# Antibody swaps against a winged helix-turn-helix regulator

The target is a bacterial winged helix-turn-helix transcriptional regulator: MKPFVRVMKALSDPSRVKIMKLLQRRQLCVCELTAGLGLAQPTVSKHLKILEEAGLVTSTKEGLWVNYRLADGESSPYAAALIGNLRHWLNDDPEIMRLYERLPHLNRETLCGK

The starting antibody Fv (heavy chain H: and light chain L:, each numbered sequentially; target residues have no prefix): VH: QVQLQESGPGLVKPSETLSLTCTVSGFSISYYEMHWVRQAPGKGLEWLGVISSFGFTEYNTPFTSRLTISVDTSKNQFSLKLSSVTAADTAVYYCARGNLTGFKHWGQGTLVTVSS VL: EIVLTQSPDFQSVTPKEKVTITCRASQSVGSNLHWYQQKPDQSPKLLIKHASTLASGIPSRFSGSGSGTDFTLTINSLEAEDAATYYCQQNYSSPDTFGQGTKLEIK

Folding the sequences together gives this model.
Amino acid sequence: MKPFVRVMKALSDPSRVKIMKLLQRRQLCVCELTAGLGLAQPTVSKHLKILEEAGLVTSTKEGLWVNYRLADGESSPYAAALIGNLRHWLNDDPEIMRLYERLPHLNRETLCGK
Amino acid sequence: QVQLQESGPGLVKPSETLSLTCTVSGFSISYYEMHWVRQAPGKGLEWLGVISSFGFTEYNTPFTSRLTISVDTSKNQFSLKLSSVTAADTAVYYCARGNLTGFKHWGQGTLVTVSS
Amino acid sequence: EIVLTQSPDFQSVTPKEKVTITCRASQSVGSNLHWYQQKPDQSPKLLIKHASTLASGIPSRFSGSGSGTDFTLTINSLEAEDAATYYCQQNYSSPDTFGQGTKLEIK
Repeated sequence: MKPFVRVMKALSDPSRVKIMKLLQRRQLCVCELTAGLGLAQPTVSKHLKILEEAGLVTSTKEGLWVNYRLADGESSPYAAALIGNLRHWLNDDPEIMRLYERLPHLNRETLCGK
Repeated sequence: QVQLQESGPGLVKPSETLSLTCTVSGFSISYYEMHWVRQAPGKGLEWLGVISSFGFTEYNTPFTSRLTISVDTSKNQFSLKLSSVTAADTAVYYCARGNLTGFKHWGQGTLVTVSS
Repeated sequence: EIVLTQSPDFQSVTPKEKVTITCRASQSVGSNLHWYQQKPDQSPKLLIKHASTLASGIPSRFSGSGSGTDFTLTINSLEAEDAATYYCQQNYSSPDTFGQGTKLEIK
């Protein structure tokens, strides 16, 4: 039961849902997510840790950047189910639509190049 | 071990319905998106459609009127039905498990020939 | 629908050389572009996911790059076993689409 509850708790937060919907479109670094969500970077980092521990996201290093993306669901059937179905959910939600309008303007070179 | 195996008739007459089953093992189909992809002899890969674990389906545009994908979670199987087939539907048919990170697991493929 | 155009269609290459295959999307697919290897009479095999992430069990000589519309698969030191057809695939927007394929032969 604990692995199931961990995934459900990880998605029981609007900011973490927004992170998942943004990562459906492309991988993003912490500063891009921070700019997209309008939250403080330590807050976004905590959200990403919760999602990663639930098997919903994963990260890789690219030079100085840490890029986050959706997990492949190989480690958790509960995460796999939610990742797969979330693709079909909330696409007409006004907050999600606004996030997708902002997404093309998120660029780590202009946002966090300093 | 994650395994997928396509099964069904290798020969289908024109205008009839092509019917295939994918049987999976090593995982419960109830948690995963399942896809059908085909490849005509000597040609490239063509995505046919997907069924999600909650039963949402999406089909490639040329197939929306002819294709049905369904799942039987009690048998750990999902199926493809393609109606009104022609010789253009002759292909190797693959089932695959995947999501937005690509298709990691594939069946071995089964050749279906449409011929009178 | 998003069309993926690969270049080249065919290439004959020498072992140990570097090989580059490109995939161009008709509109942005973000980083939702994946690469597959297919050997004759075999199922496709996932090589690269999300444009640049090496799939589990794939040799490090394979790498991917790109975002948006222009993507590249690179094989840094080609081995004989790499003779295959390579496909790019996008799942950014339904329907999922594949490139037409690039056939590599080892000479």

All structures and binding effects here come from calculation, not experiment.

## Round 1

H:Phe54 rests against Asn85 and Trp89, L:Asn91 grazes Arg87, and L:Tyr92 hydrogen-bonds to Arg25. What happens with serine in place of both aromatic residues and aspartate in place of L:Asn91?

Prediction: The swaps are predicted to be neutral, and the starting design remains the running best. Contacts with Trp89 and Arg25 disappear, perhaps offset by new hydrogen bonds to Arg87 and His88.

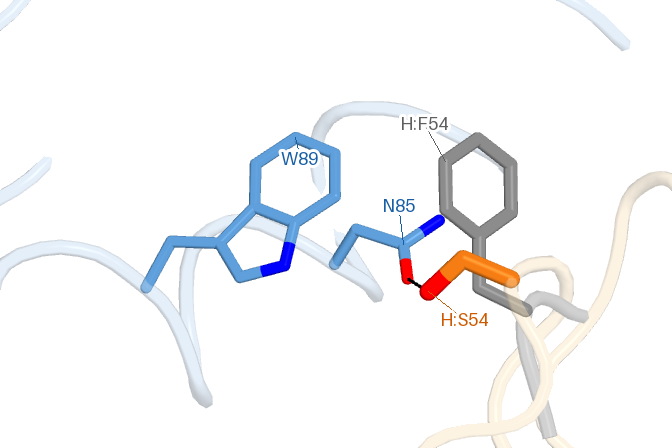
Serine in place of H:Phe54 beside Asn85 and Trp89, with the old side chain gray, the new orange and target residues blue. Here and below, any dashes link polar atoms that lie close in one sampled model; the text counts only contacts that most of the models share.

## Round 2

H:Tyr32 lies against Pro77 and Ala80. What if glycine stands in its place, with phenylalanine in place of L:Tyr92, the partner of Arg25?

Prediction: Predicted affinity decreases. The complex cannot be modelled reliably, so contacts offer no explanation.

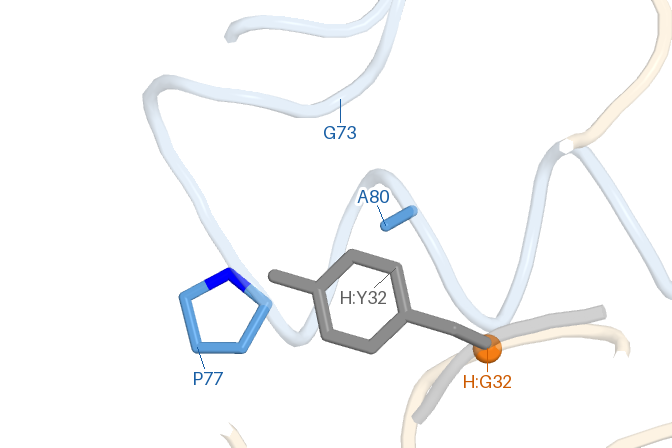
Glycine in place of H:Tyr32, near Gly73, Pro77 and Ala80.

## Round 3

H:Glu58 forms a salt bridge with Arg87 and a hydrogen bond with His88. How does tyrosine fare in its place, alongside methionine in place of L:Tyr92 at Arg25?

Prediction: Predicted affinity is about the same, and neither swap is kept. The new residues lose these polar bonds but still touch His88 and Arg25. Gains elsewhere, including a hydrogen bond from H:Glu33 to His88, may compensate.

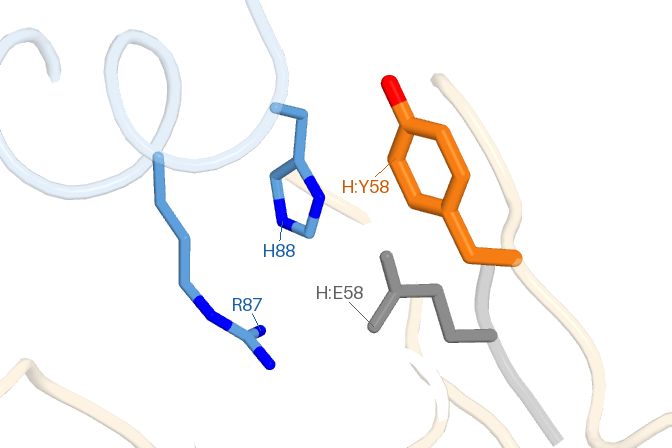
Tyrosine in place of H:Glu58, near Arg87 and His88.

## Round 4

What about leucine in place of H:Phe54, against Asn85 and Trp89, plus alanine in place of L:Asn91, at the edge of Arg87?

Prediction: The pair is computed to be favorable and becomes the running best. Leucine preserves the packing, suggesting that a ring is unnecessary, while alanine still only grazes Arg87. H:Thr101 gains contact with Leu70, but neither swap can be credited alone.

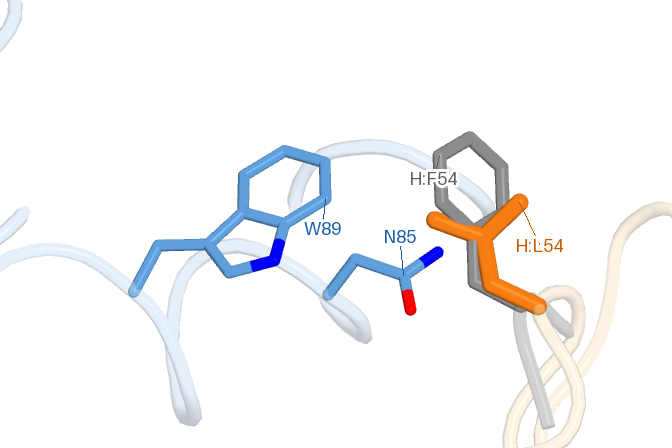
Leucine in place of H:Phe54, near Asn85 and Trp89.

## Round 5

L:Gly30 scarcely reaches Arg25 and Arg26. What follows from aspartate in its place, with asparagine in place of H:Tyr32, which covers Pro77 and Ala80?

Prediction: Predicted affinity is much lower. Aspartate forms a salt bridge with Arg26, but asparagine makes no lasting contact, and Glu74 loses its bonds to H:Arg97 and H:His105. Those losses probably outweigh the gains.

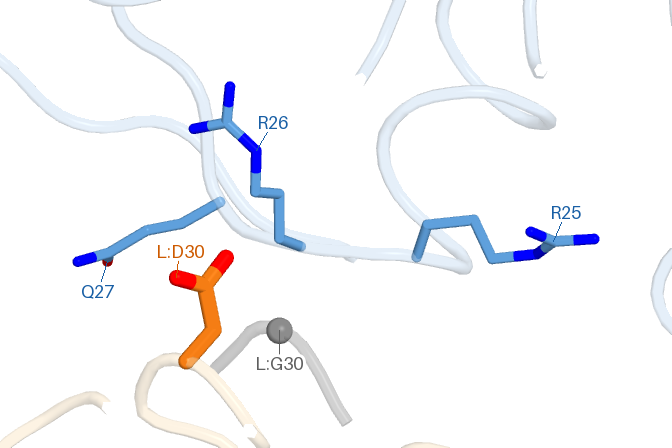
Aspartate in place of L:Gly30, near Arg25, Arg26 and Gln27.

## Round 6

H:Tyr31 and H:Tyr32 together cover Pro77, Tyr78 and Ala80, while L:Tyr92 meets Arg25. What comes of methionine, tryptophan and glutamate in their respective places?

Prediction: The calculation strongly disfavors the trio. No trustworthy bound structure emerges, leaving the cause open.

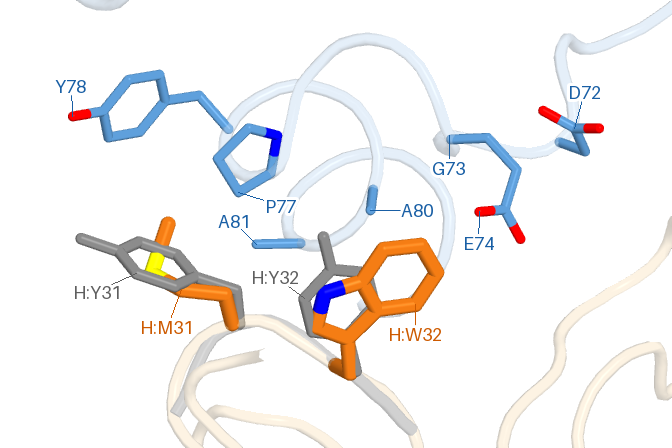
Methionine and tryptophan in place of H:Tyr31 and H:Tyr32, near Pro77, Tyr78, Ala80 and Ala81.

## Round 7

H:Phe56 now only brushes Asn85 and Trp89, while L:Ser31 touches Arg26 and hydrogen-bonds to the Gln27 backbone. What does histidine in place of H:Phe56 do, together with threonine in place of L:Ser31?

Prediction: Predicted affinity increases, and both swaps carry forward. Histidine has no stable contact. Threonine keeps the hydrogen bond and adds packing against Gln27, so its extra methyl group may contribute.

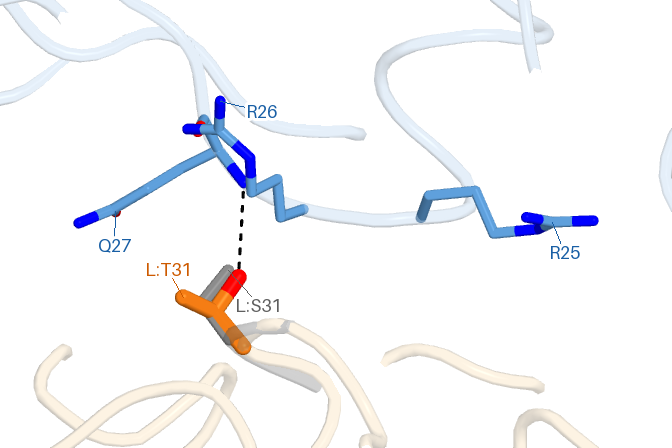
Threonine in place of L:Ser31, near Arg25, Arg26 and Gln27.

## Round 8

H:Thr101 sits against Leu70 and Asp72, and H:His105 hydrogen-bonds to Glu74. How does the design respond to tyrosine in place of H:Thr101 and lysine in place of H:His105?

Prediction: The pair is predicted to be strongly deleterious. Tyrosine spreads across Arg69 to Asp72, but both H:Lys105 and H:Lys104 lack contact with Glu74, and H:Tyr32 leaves Pro77. The bulky ring may displace its neighbors, or lysine may suit this site poorly despite its complementary charge.

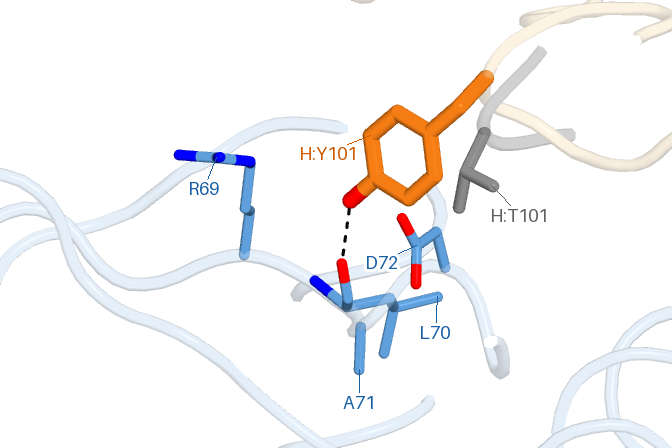
Tyrosine in place of H:Thr101, near Arg69, Leu70, Ala71 and Asp72.

## Round 9

H:Leu100 contacts Gln24 and Leu70, L:Thr31 contacts Arg26 and Gln27, and L:Ser94 skims Arg87. What if alanine, serine and asparagine take their respective places?

Prediction: Predicted affinity is lower. Alanine falls short of the target, serine retains only the Gln27 packing, and asparagine adds little. Shortening two contact residues is the likely cost.

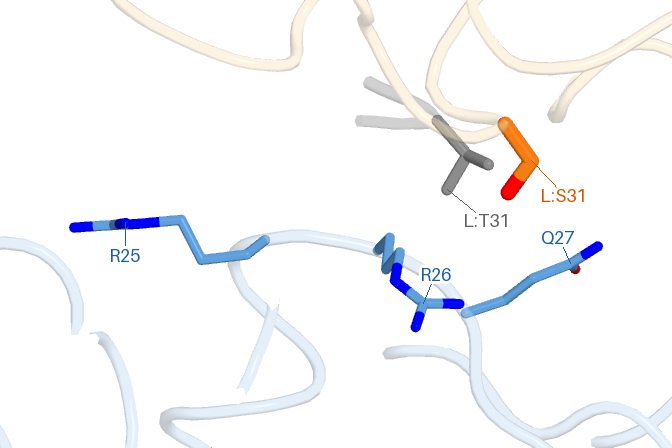
Serine in place of L:Thr31, near Arg25, Arg26 and Gln27.

## Round 10

H:Tyr31 covers Pro77, Tyr78 and Ala81, H:Leu100 meets Gln24 and Leu70, and the L:Ala91 backbone hydrogen-bonds to Arg87. What results from aspartate in place of the first and serine in place of the other two?

Prediction: Predicted affinity decreases sharply. Aspartate keeps a backbone bond to Ala81 but packs only against Pro77, and both serines largely lose touch. Small polar groups probably cannot replace the lost hydrophobic surface.

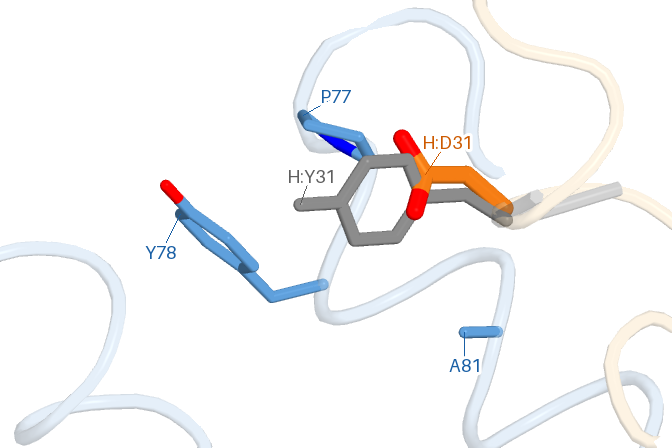
Aspartate in place of H:Tyr31, near Pro77, Tyr78 and Ala81.

## Round 11

H:Ser53 hydrogen-bonds to Asn85, and L:Gly30 borders Arg25 and Arg26. What should we expect from asparagine in place of H:Ser53 and arginine in place of L:Gly30?

Prediction: This is computed to be highly unfavorable. The Asn85 bond disappears, the new arginine sits against Arg26, and L:Thr31 loses its bond to Gln27. Charge repulsion and lost hydrogen bonds plausibly both contribute.

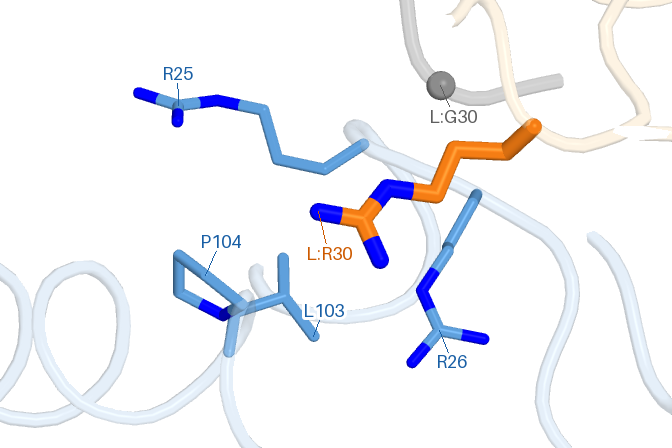
Arginine in place of L:Gly30, near Arg25, Arg26, Leu103 and Pro104.

## Round 12

H:Ser52 grazes Asn85, H:Leu100 meets Gln24 and Leu70, and H:Lys104 lies against Glu74. How do threonine, isoleucine and arginine fare in their respective places?

Prediction: The calculation favors the trio, making it the running best. Threonine reaches His88, isoleucine contacts Gln24 and Arg87, and arginine adds a salt bridge with Asp72. Each keeps its chemical character while changing shape, which may refine the fit.

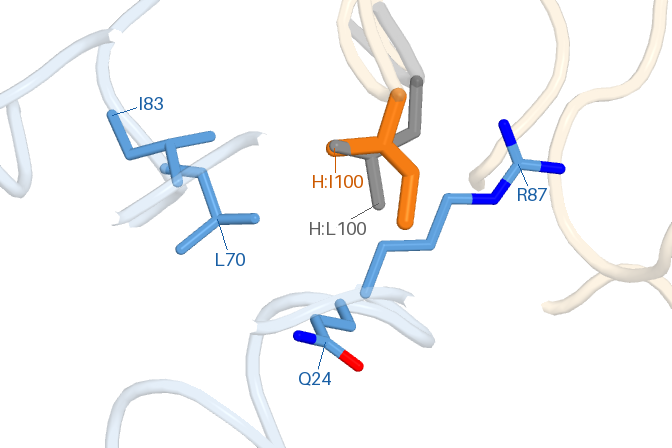
Isoleucine in place of H:Leu100, near Gln24, Leu70, Ile83 and Arg87.

## Round 13

H:Arg104 now pairs with Asp72 and touches Glu74. What does serine do in its place?

Prediction: The swap is predicted to be deleterious. Serine hydrogen-bonds to Glu74, but the Asp72 salt bridge is gone. This isolated change suggests that the acidic loop prefers arginine's charge, reach or both.

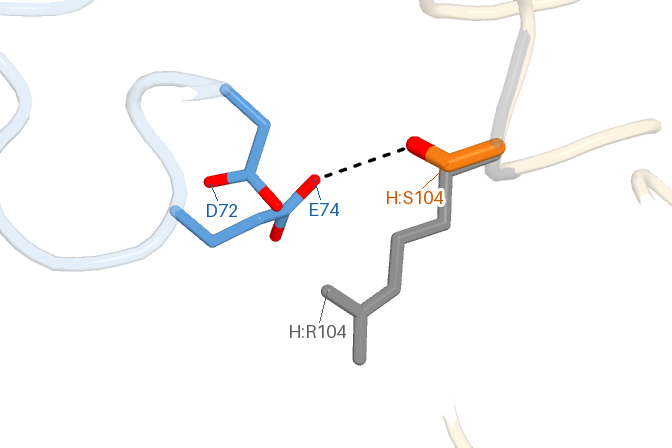
Serine in place of H:Arg104, near Asp72 and Glu74.

## Round 14

H:Met34 makes no lasting contact with the target. What does valine do in its place?

Prediction: Predicted affinity is higher, and valine joins the running best. It also stays clear of the target, so contacts do not explain the gain. An indirect effect on the loop carrying H:Tyr31 and H:Tyr32 is possible.

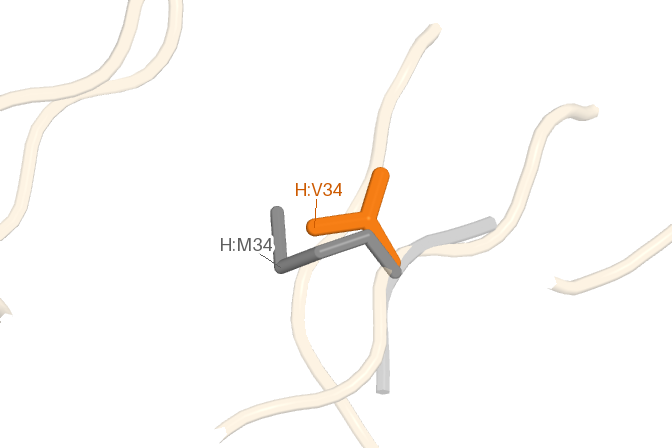
Valine in place of H:Met34, with no target residue close enough to draw.

## Round 15

H:Leu54 rests against Asn85 and Trp89, and H:Arg97 forms a salt bridge with Glu74. What happens with isoleucine in place of H:Leu54 and alanine in place of H:Arg97?

Prediction: Predicted affinity is far lower. Isoleucine keeps leucine's contacts, but Glu74 loses both H:Arg97 and H:His105 as partners. That disruption is the likelier cause, despite a new salt bridge from H:Arg104.

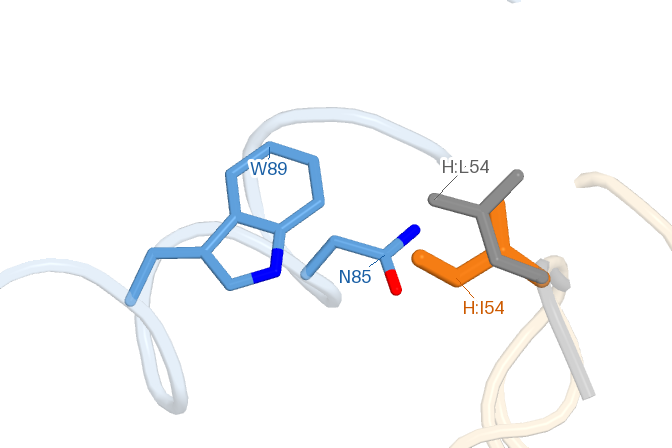
Isoleucine in place of H:Leu54, near Asn85 and Trp89.

## What this target wants

The overall best design comes from round 14: VH: QVQLQESGPGLVKPSETLSLTCTVSGFSISYYEVHWVRQAPGKGLEWLGVITSLGHTEYNTPFTSRLTISVDTSKNQFSLKLSSVTAADTAVYYCARGNITGFRHWGQGTLVTVSS VL: EIVLTQSPDFQSVTPKEKVTITCRASQSVGTNLHWYQQKPDQSPKLLIKHASTLASGIPSRFSGSGSGTDFTLTINSLEAEDAATYYCQQAYSSPDTFGQGTKLEIK

It carries H:Val34, H:Thr52, H:Leu54, H:His56, H:Ile100, H:Arg104, L:Thr31 and L:Ala91. Its predicted affinity is far higher than the starting design's, and its interface is modelled with confidence.

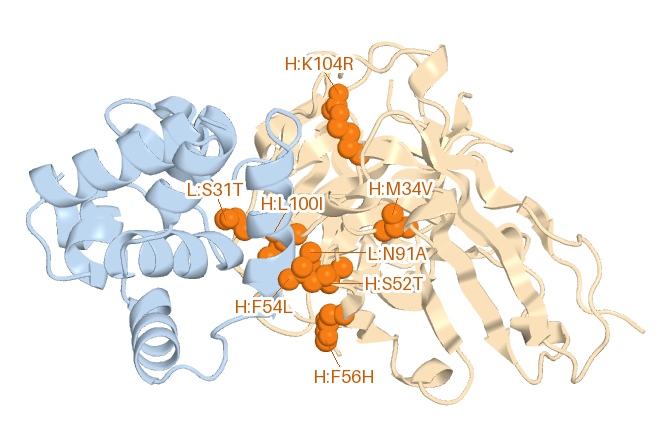
The final complex, with the target pale blue, the binder pale orange and side chains that differ from the start as orange spheres.

Only positions H:34 and H:104 are tested alone, favoring valine over methionine and arginine over serine. The other preferences are inferred from combined swaps.

At the acidic loop holding Asp72 and Glu74, the predictions favor long, positive side chains, H:Arg97 and H:Arg104, supported by a hydrogen bond from H:His105. They favor the rings of H:Tyr31 and H:Tyr32 along the helix from Pro77 to Ala81, and branched hydrophobic residues elsewhere: H:Leu54 against Trp89, and H:Ile100 against Gln24 and Arg87. Small hydroxyl-bearing residues appear to suit Asn85 (H:Ser53) and Gln27 (L:Thr31).

The predictions disfavor designs that replace H:Tyr31 or H:Tyr32, shrink position H:100, strip Glu74 of its partners or put a positive charge beside Arg26. A new salt bridge or broader contact elsewhere is not enough to rescue such designs in these calculations.